Student: The target is the archaeal divalent-cation tolerance protein CutA: MHQVFVIKTTLPGDWAEAFVGEFEHQTLLAGAACAEHQRIQSMYRWEGEVESSQEWSVQFTVSAPSLEPVLDHLRTSHPYETPQILHWAATSEAPYYQWVGSFMSEHPEASGN

The starting antibody Fv, numbered sequentially along each chain, is: VH: QVQLVQSGAEVKKPGSSVKVSCKASGGTLRKDIISWVRQAPGQGLEWMGWIFPLLDLTNYAQKFQGRVIITADESSNTAYMELNSLKSEDTAVYYCAKGRIDTLNEFHVEYSGGLGIWGQGTMVTVSS VL: DIVLTQTPLSLPVSLGDQASISCRSSQSLVDDFGETYLHWYLQKPGQSPKLLIYKVSNRESGVPDRFSGSGSGTDFTLKISRVEAEDLGVYFCSQSDDLFTITFGAGTKLELK

Predicted complex (target, then binder):
Amino acid sequence: MHQVFVIKTTLPGDWAEAFVGEFEHQTLLAGAACAEHQRIQSMYRWEGEVESSQEWSVQFTVSAPSLEPVLDHLRTSHPYETPQILHWAATSEAPYYQWVGSFMSEHPEASGN
Amino acid sequence: QVQLVQSGAEVKKPGSSVKVSCKASGGTLRKDIISWVRQAPGQGLEWMGWIFPLLDLTNYAQKFQGRVIITADESSNTAYMELNSLKSEDTAVYYCAKGRIDTLNEFHVEYSGGLGIWGQGTMVTVSS
Amino acid sequence: DIVLTQTPLSLPVSLGDQASISCRSSQSLVDDFGETYLHWYLQKPGQSPKLLIYKVSNRESGVPDRFSGSGSGTDFTLKISRVEAEDLGVYFCSQSDDLFTITFGAGTKLELK
Repeated sequence: MHQVFVIKTTLPGDWAEAFVGEFEHQTLLAGAACAEHQRIQSMYRWEGEVESSQEWSVQFTVSAPSLEPVLDHLRTSHPYETPQILHWAATSEAPYYQWVGSFMSEHPEASGN
Repeated sequence: QVQLVQSGAEVKKPGSSVKVSCKASGGTLRKDIISWVRQAPGQGLEWMGWIFPLLDLTNYAQKFQGRVIITADESSNTAYMELNSLKSEDTAVYYCAKGRIDTLNEFHVEYSGGLGIWGQGTMVTVSS
Repeated sequence: DIVLTQTPLSLPVSLGDQASISCRSSQSLVDDFGETYLHWYLQKPGQSPKLLIYKVSNRESGVPDRFSGSGSGTDFTLKISRVEAEDLGVYFCSQSDDLFTITFGAGTKLELK
């Protein structure tokens, strides 16, 4: 019915949770409506080996108009050189969609100055 | 690699303030945690606080809370430590140090918490 | 609130000796995720401290393999298998609680007999 976007990224596992909280806070100021995080174990291929590491998984919910501003923020403020930054569309009930969209009307002008 | 160069020695009177600079070369400070550590003559190391410019965060040791201000200027790639209301017991060498960043690969970075790169130190003498 | 107690405070040696330095923490340094942020530094006369060992047992780049770190919980040890003249100076243990605060031990002076 109504479309919002979910953005997923990861952060260094040895960051204190307060660092993750501040990263989320700055991303909310950039236009995201809400954030959530959890500790995860990542596994991946690297140079012929399977590696693993602890990370923080972070997700944001954003409106369509806020998607590109928030992605731009994440690209410039991420601690990794080549971070995982993925996004996908999600269908929402109307009240939540309207709430997510309300932050766009308040934020874009402040970031421009 | 990254080098940290600090401002020169200073002689100060009690009650005054000092501001020590720490300029990075060979890399930007934005994604680094920069700590300030001091060492009084013949004494051990004492952590004062850190700044993390990426997140615009600072944290101060409780002993220095209210007297120390740590800042960073990204345009000059320089961190600063200001210590106010100086006393004779503040006579020390003041170091800036960059936290170790373990680059596992181009897609994963870990902050290890150890202080991997140190400035040369700045002697601050407080005497009447 | 964490106190690190180093012993001995002075360690006289002959070149070629094995040396062992202890660091004891007032509380366990194992975080909720099983990591331990206990580090060792060497400060040579007239020089800045230099990181030797991070996270208990990992040698920093350029540190010879005669240096080794071990321990867990509250008890940690730095060993030098064959002391060389360049190893003389003051050794500090340090902890960093999830990158939040940093504490140093009082130091151990490794010096010639």

Tutor: All structures and binding effects here are computed, not measured.

Student: Is heavy S112D deleterious to binding?

Tutor: No, it is predicted to be neutral. Ser112 in CDR-H3 grazes target Asp14, while aspartate makes no lasting contact. Heavy His108 gains a hydrogen bond to target Glu55, without evident benefit.

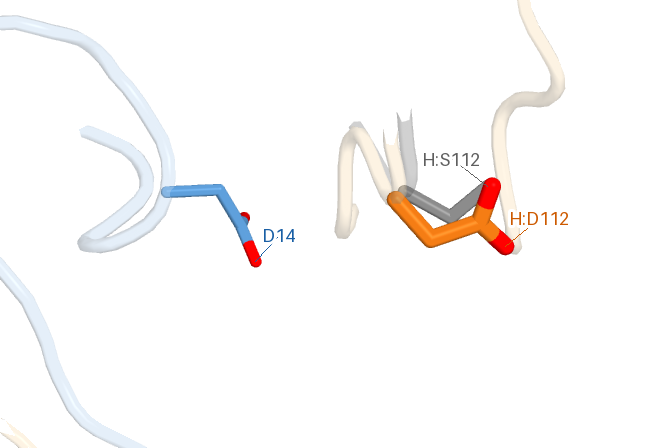
Heavy S112D near Asp14, with the old side chain gray, the new one orange and target residues blue. Here and below, any dashes link polar atoms that lie close in one sampled model; the text follows the consensus of the predictions, so the two can differ.

Student: Does heavy L57N/Y111W improve binding?

Tutor: No, predicted binding is worse. Leu57 in CDR-H2 rests against target Phe19 and Glu22, whereas polar asparagine only brushes Phe19. Trp111 keeps the tyrosine's contacts with target Pro12, Asp14 and Trp15. Lost hydrophobic packing is a plausible cause, though the mutations aren't separated.

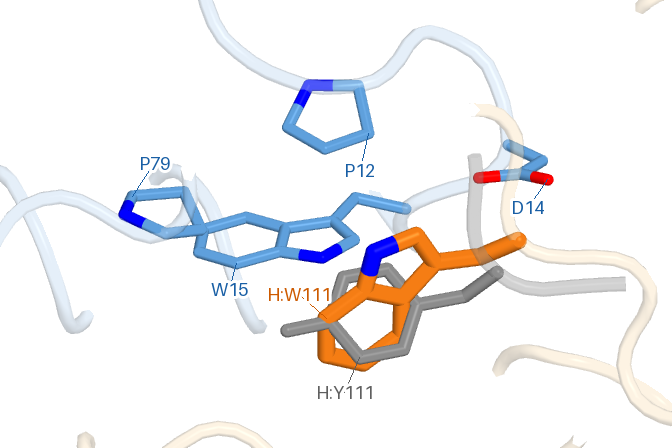
Heavy Y111W with target Pro12, Asp14, Trp15 and Pro79.

Student: I only want mutants that improve binding. Does heavy Y111F with light I102V qualify?

Tutor: It doesn't; predicted binding falls. Phe111 keeps the tyrosine's contacts and adds target Pro79, which heavy Lys31 stops packing against. Light position 102 has no stable target contact either way. These contacts don't clearly explain the drop.

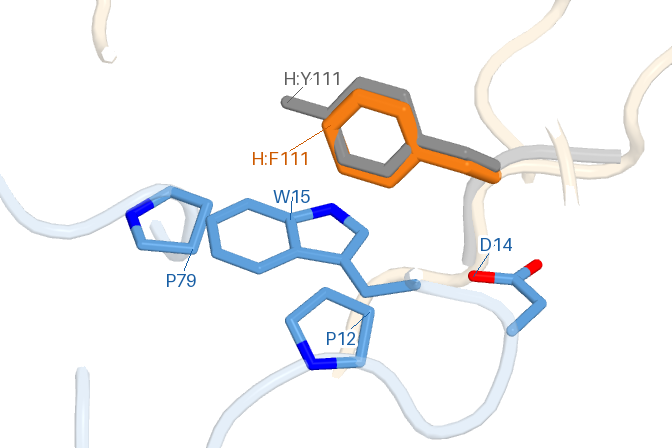
Heavy Y111F with target Pro12, Asp14, Trp15 and Pro79.

Student: Does heavy F107V/V109F undermine the best design so far, still the starting one?

Tutor: No, it keeps pace in the predictions. Shrinking residue 107 loses target Trp46 but keeps Thr82, while enlarging 109 extends its reach from target Tyr80 to Pro79 and Glu81. The two CDR-H3 changes may offset each other.

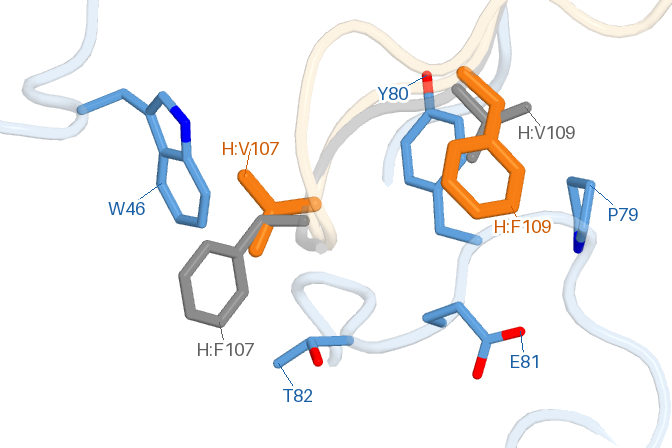
Heavy F107V/V109F with target Trp46, Pro79, Tyr80, Glu81 and Thr82.

Student: True or false: heavy L54Y/S112G costs some binding.

Tutor: True, the model expects a loss. Tyr54 in CDR-H2 keeps leucine's packing on target Trp15, Ser77 and Pro79, adding His78 and a hydrogen bond to the Ser77 backbone. Gly112 forms a backbone hydrogen bond to target Asp14. These added contacts don't account for the decline.

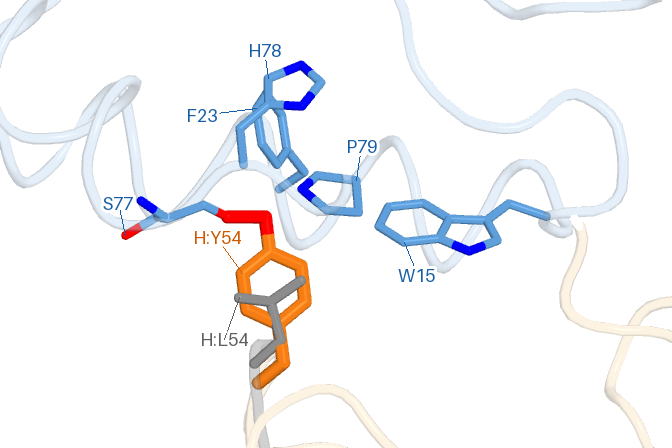
Heavy L54Y with target Trp15, Phe23, Ser77, His78 and Pro79.

Student: Is heavy V109L/E110S harmful?

Tutor: No, it is computed to be neutral. Leucine packs on target Tyr80 as valine does. Ser110 replaces a negative charge near target Asp14 with a hydrogen bond to it, which is chemically sensible but brings the pair no clear gain.

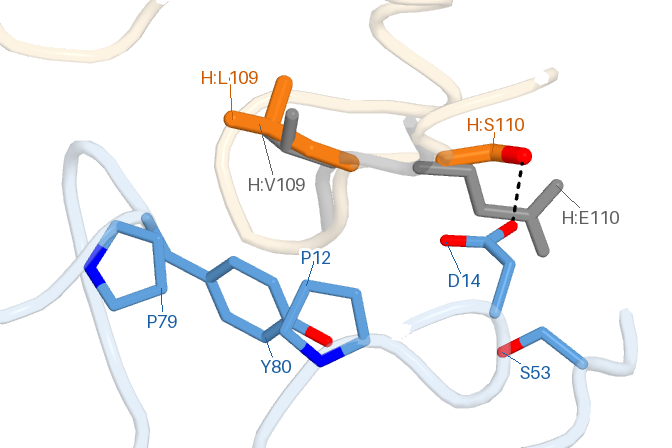
Heavy V109L/E110S with target Pro12, Asp14, Ser53, Pro79 and Tyr80.

Student: Does heavy S112G alone make it bind better?

Tutor: Yes, predicted binding rises, making this the best design so far. Serine's glancing contact with target Asp14 becomes a backbone hydrogen bond, perhaps because glycine lets the loop bend closer. The bond from heavy His108 to target Glu55 appears too, but it also accompanies neutral and poorer mutants. This result implicates L54Y in the earlier pair's loss.

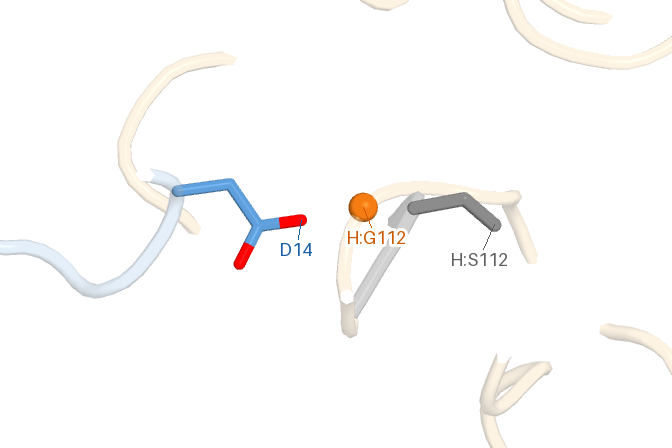
Heavy S112G beside target Asp14.

Student: With Gly112 kept, does heavy L54Y with light D98F qualify as an improvement?

Tutor: It doesn't; predicted binding drops sharply. Tyr54 again adds contacts, now including target Phe23, but heavy Arg30, Asn105 and Glu106 lose theirs with target Ser77, Trp46 and Thr82, respectively. Light residue 98 only skims target Ala16, before and after. The bulky tyrosine may shift the fit, though D98F could contribute.

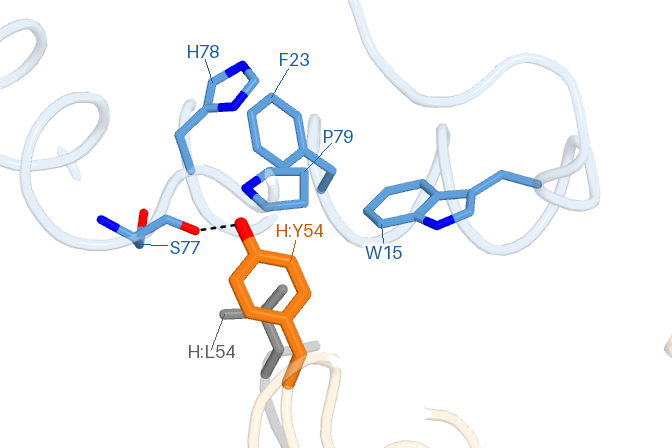
Heavy L54Y with target Trp15, Phe23, Ser77, His78 and Pro79.

Student: Does light V30L/L99E undermine what already works?

Tutor: No, it builds on it in the predictions, and both mutations stay. Residue 30 has no stable target contact either way. In CDR-L3, Glu99 largely gives up leucine's packing on target Phe19, but light Asp98 gains a backbone hydrogen bond with target Ala16, and light Phe100 settles against target Asp14 and Trp15. The benefit may come from a repositioned loop.

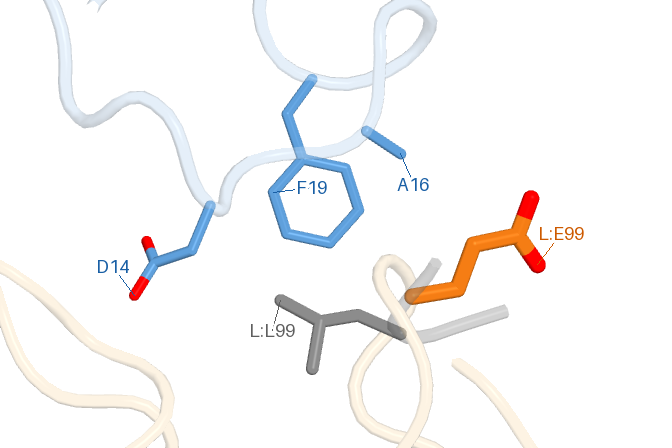
Light L99E with target Asp14, Ala16 and Phe19.

Student: True or false: adding heavy F107P and light F33Y costs binding.

Tutor: False; it gains predicted binding and becomes the best design so far. Residue 107 trades target Thr82 for Tyr44 and Trp46, aromatic rings that suit proline. In CDR-L1, Tyr33 keeps phenylalanine's packing on target Arg39 and Gln54 and adds a hydrogen bond to Arg39, presumably through its hydroxyl. Either mutation, or both, could be responsible.

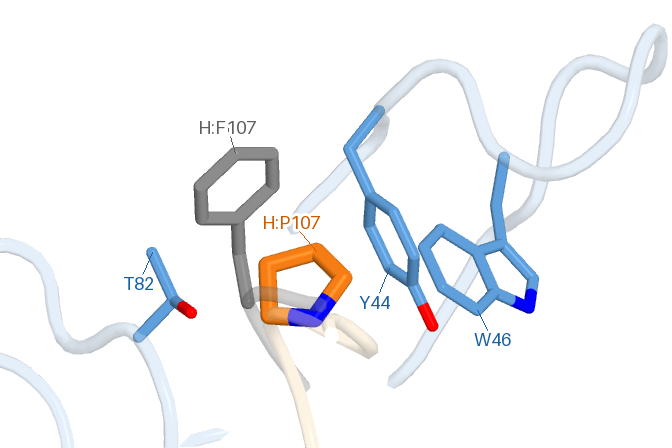
Heavy F107P with target Tyr44, Trp46 and Thr82.

Student: Is heavy F52P/Y111H deleterious?

Tutor: Yes, severely so in the model, which cannot place this mutant reliably. Phe52 normally packs on target Trp15 and Phe19, and Tyr111 on Pro12, Trp15 and Pro79. Proline might distort CDR-H2, and histidine is smaller and more polar, but the new contacts are unknown.

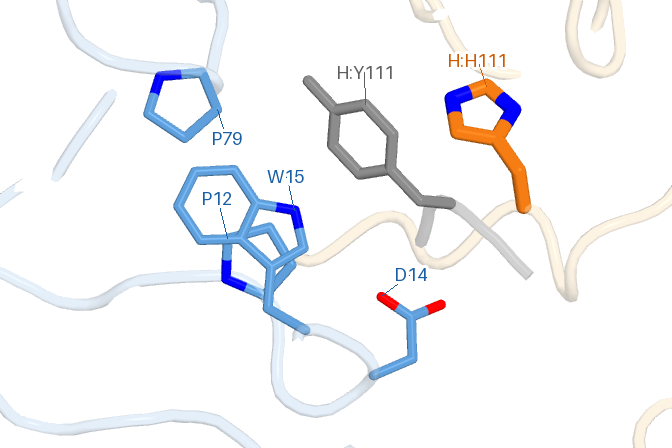
Heavy Y111H laid onto the earlier design's pose, with target Pro12, Asp14, Trp15 and Pro79.

Student: Does heavy F52Y/V109Y strengthen binding?

Tutor: No, it is expected to bind worse. Tyr52 still meets target Trp15 and Phe19, and Tyr109 adds hydrogen bonds with target Pro79 and Tyr80. However, heavy Tyr111 loses target Pro12 and Trp15, and heavy Pro107 loses target Tyr44. The new bonds may come at the expense of CDR-H3 packing.

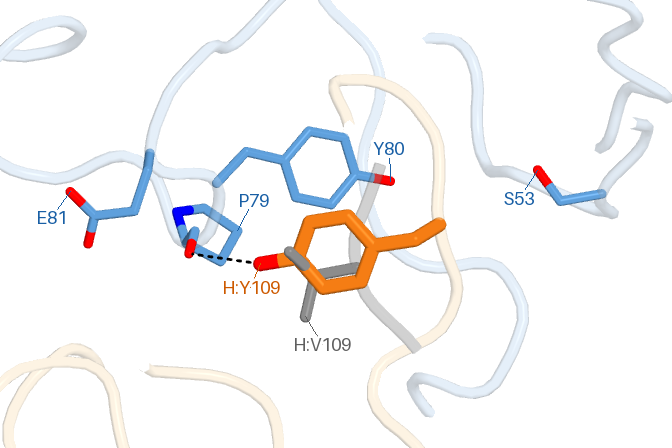
Heavy V109Y with target Ser53, Pro79, Tyr80 and Glu81.

Student: Does heavy L55P/P107L qualify as an improvement?

Tutor: It doesn't; predicted binding falls steeply. Leu55 lies against target Trp15, Phe19 and Phe23, with a backbone hydrogen bond to Gln26. Proline loses all these and packs only on Glu22. Leu107 keeps target Tyr44 and Trp46 and adds Thr82, so position 55 is the likelier cause.

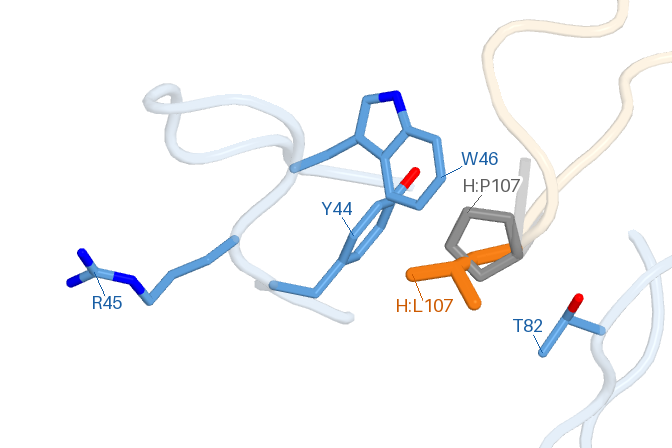
Heavy P107L with target Tyr44, Arg45, Trp46 and Thr82.

Student: Does heavy L55T with light Y37P undermine the best design so far?

Tutor: Yes, the predicted loss is large. Thr55 keeps the bond to target Gln26, but this small polar side chain also leaves the aromatic patch for Glu22. Pro37 loses tyrosine's packing on target Asp14. Both losses may matter.

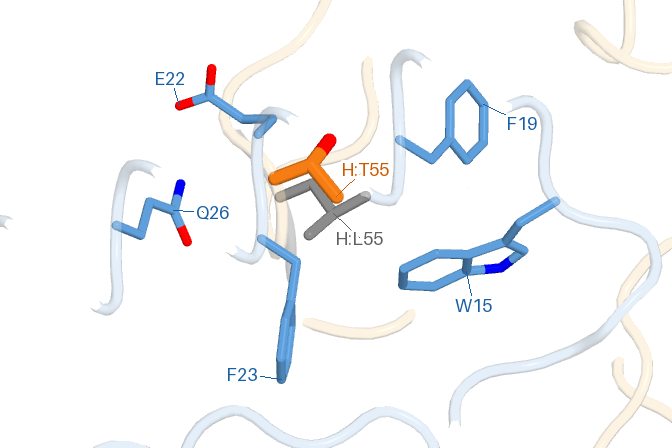
Heavy L55T with target Trp15, Phe19, Glu22, Phe23 and Gln26.

Student: Which design is best overall?

Tutor: The one carrying heavy F107P/S112G and light V30L/F33Y/L99E, confidently modelled and predicted to bind far better than the start: VH: QVQLVQSGAEVKKPGSSVKVSCKASGGTLRKDIISWVRQAPGQGLEWMGWIFPLLDLTNYAQKFQGRVIITADESSNTAYMELNSLKSEDTAVYYCAKGRIDTLNEPHVEYGGGLGIWGQGTMVTVSS VL: DIVLTQTPLSLPVSLGDQASISCRSSQSLLDDYGETYLHWYLQKPGQSPKLLIYKVSNRESGVPDRFSGSGSGTDFTLKISRVEAEDLGVYFCSQSDDEFTITFGAGTKLELK

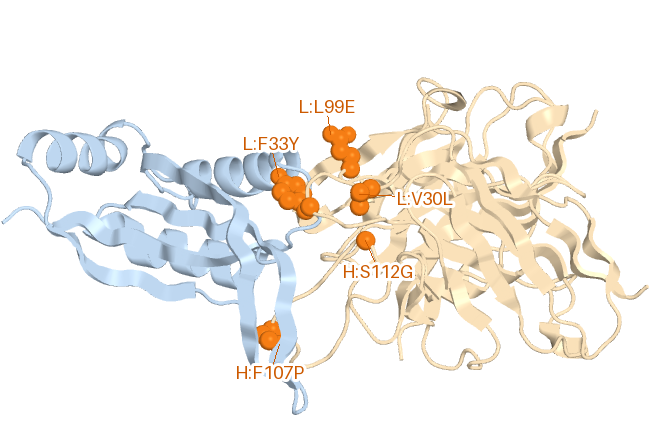
The final complex, with the target pale blue, the binder pale orange and changed side chains as orange spheres.

Student: What does this target want from a binder?

Tutor: The predictions favor hydrophobic cover for target Trp15, Phe19 and Phe23, supplied by heavy Trp50, Phe52, Leu55, Leu57 and Tyr111 and light Phe100. Heavy Arg30 and Lys31 provide hydrogen bond donors for the target backbone from Thr76 to Tyr80.

The clearest single gain is glycine at heavy 112, whose backbone bonds to target Asp14. Favored as pairs are heavy Pro107 against target Tyr44 and Trp46 with light Tyr33 bonding to target Arg39, and light Leu30 with Glu99.

The predictions argue against tyrosine at heavy 54, proline or small polar replacements for the hydrophobic CDR-H2 residues, and changes to heavy Tyr111, although these all come paired with other mutations. Extra contacts alone are a poor guide, since several mutants add them and still lose predicted binding.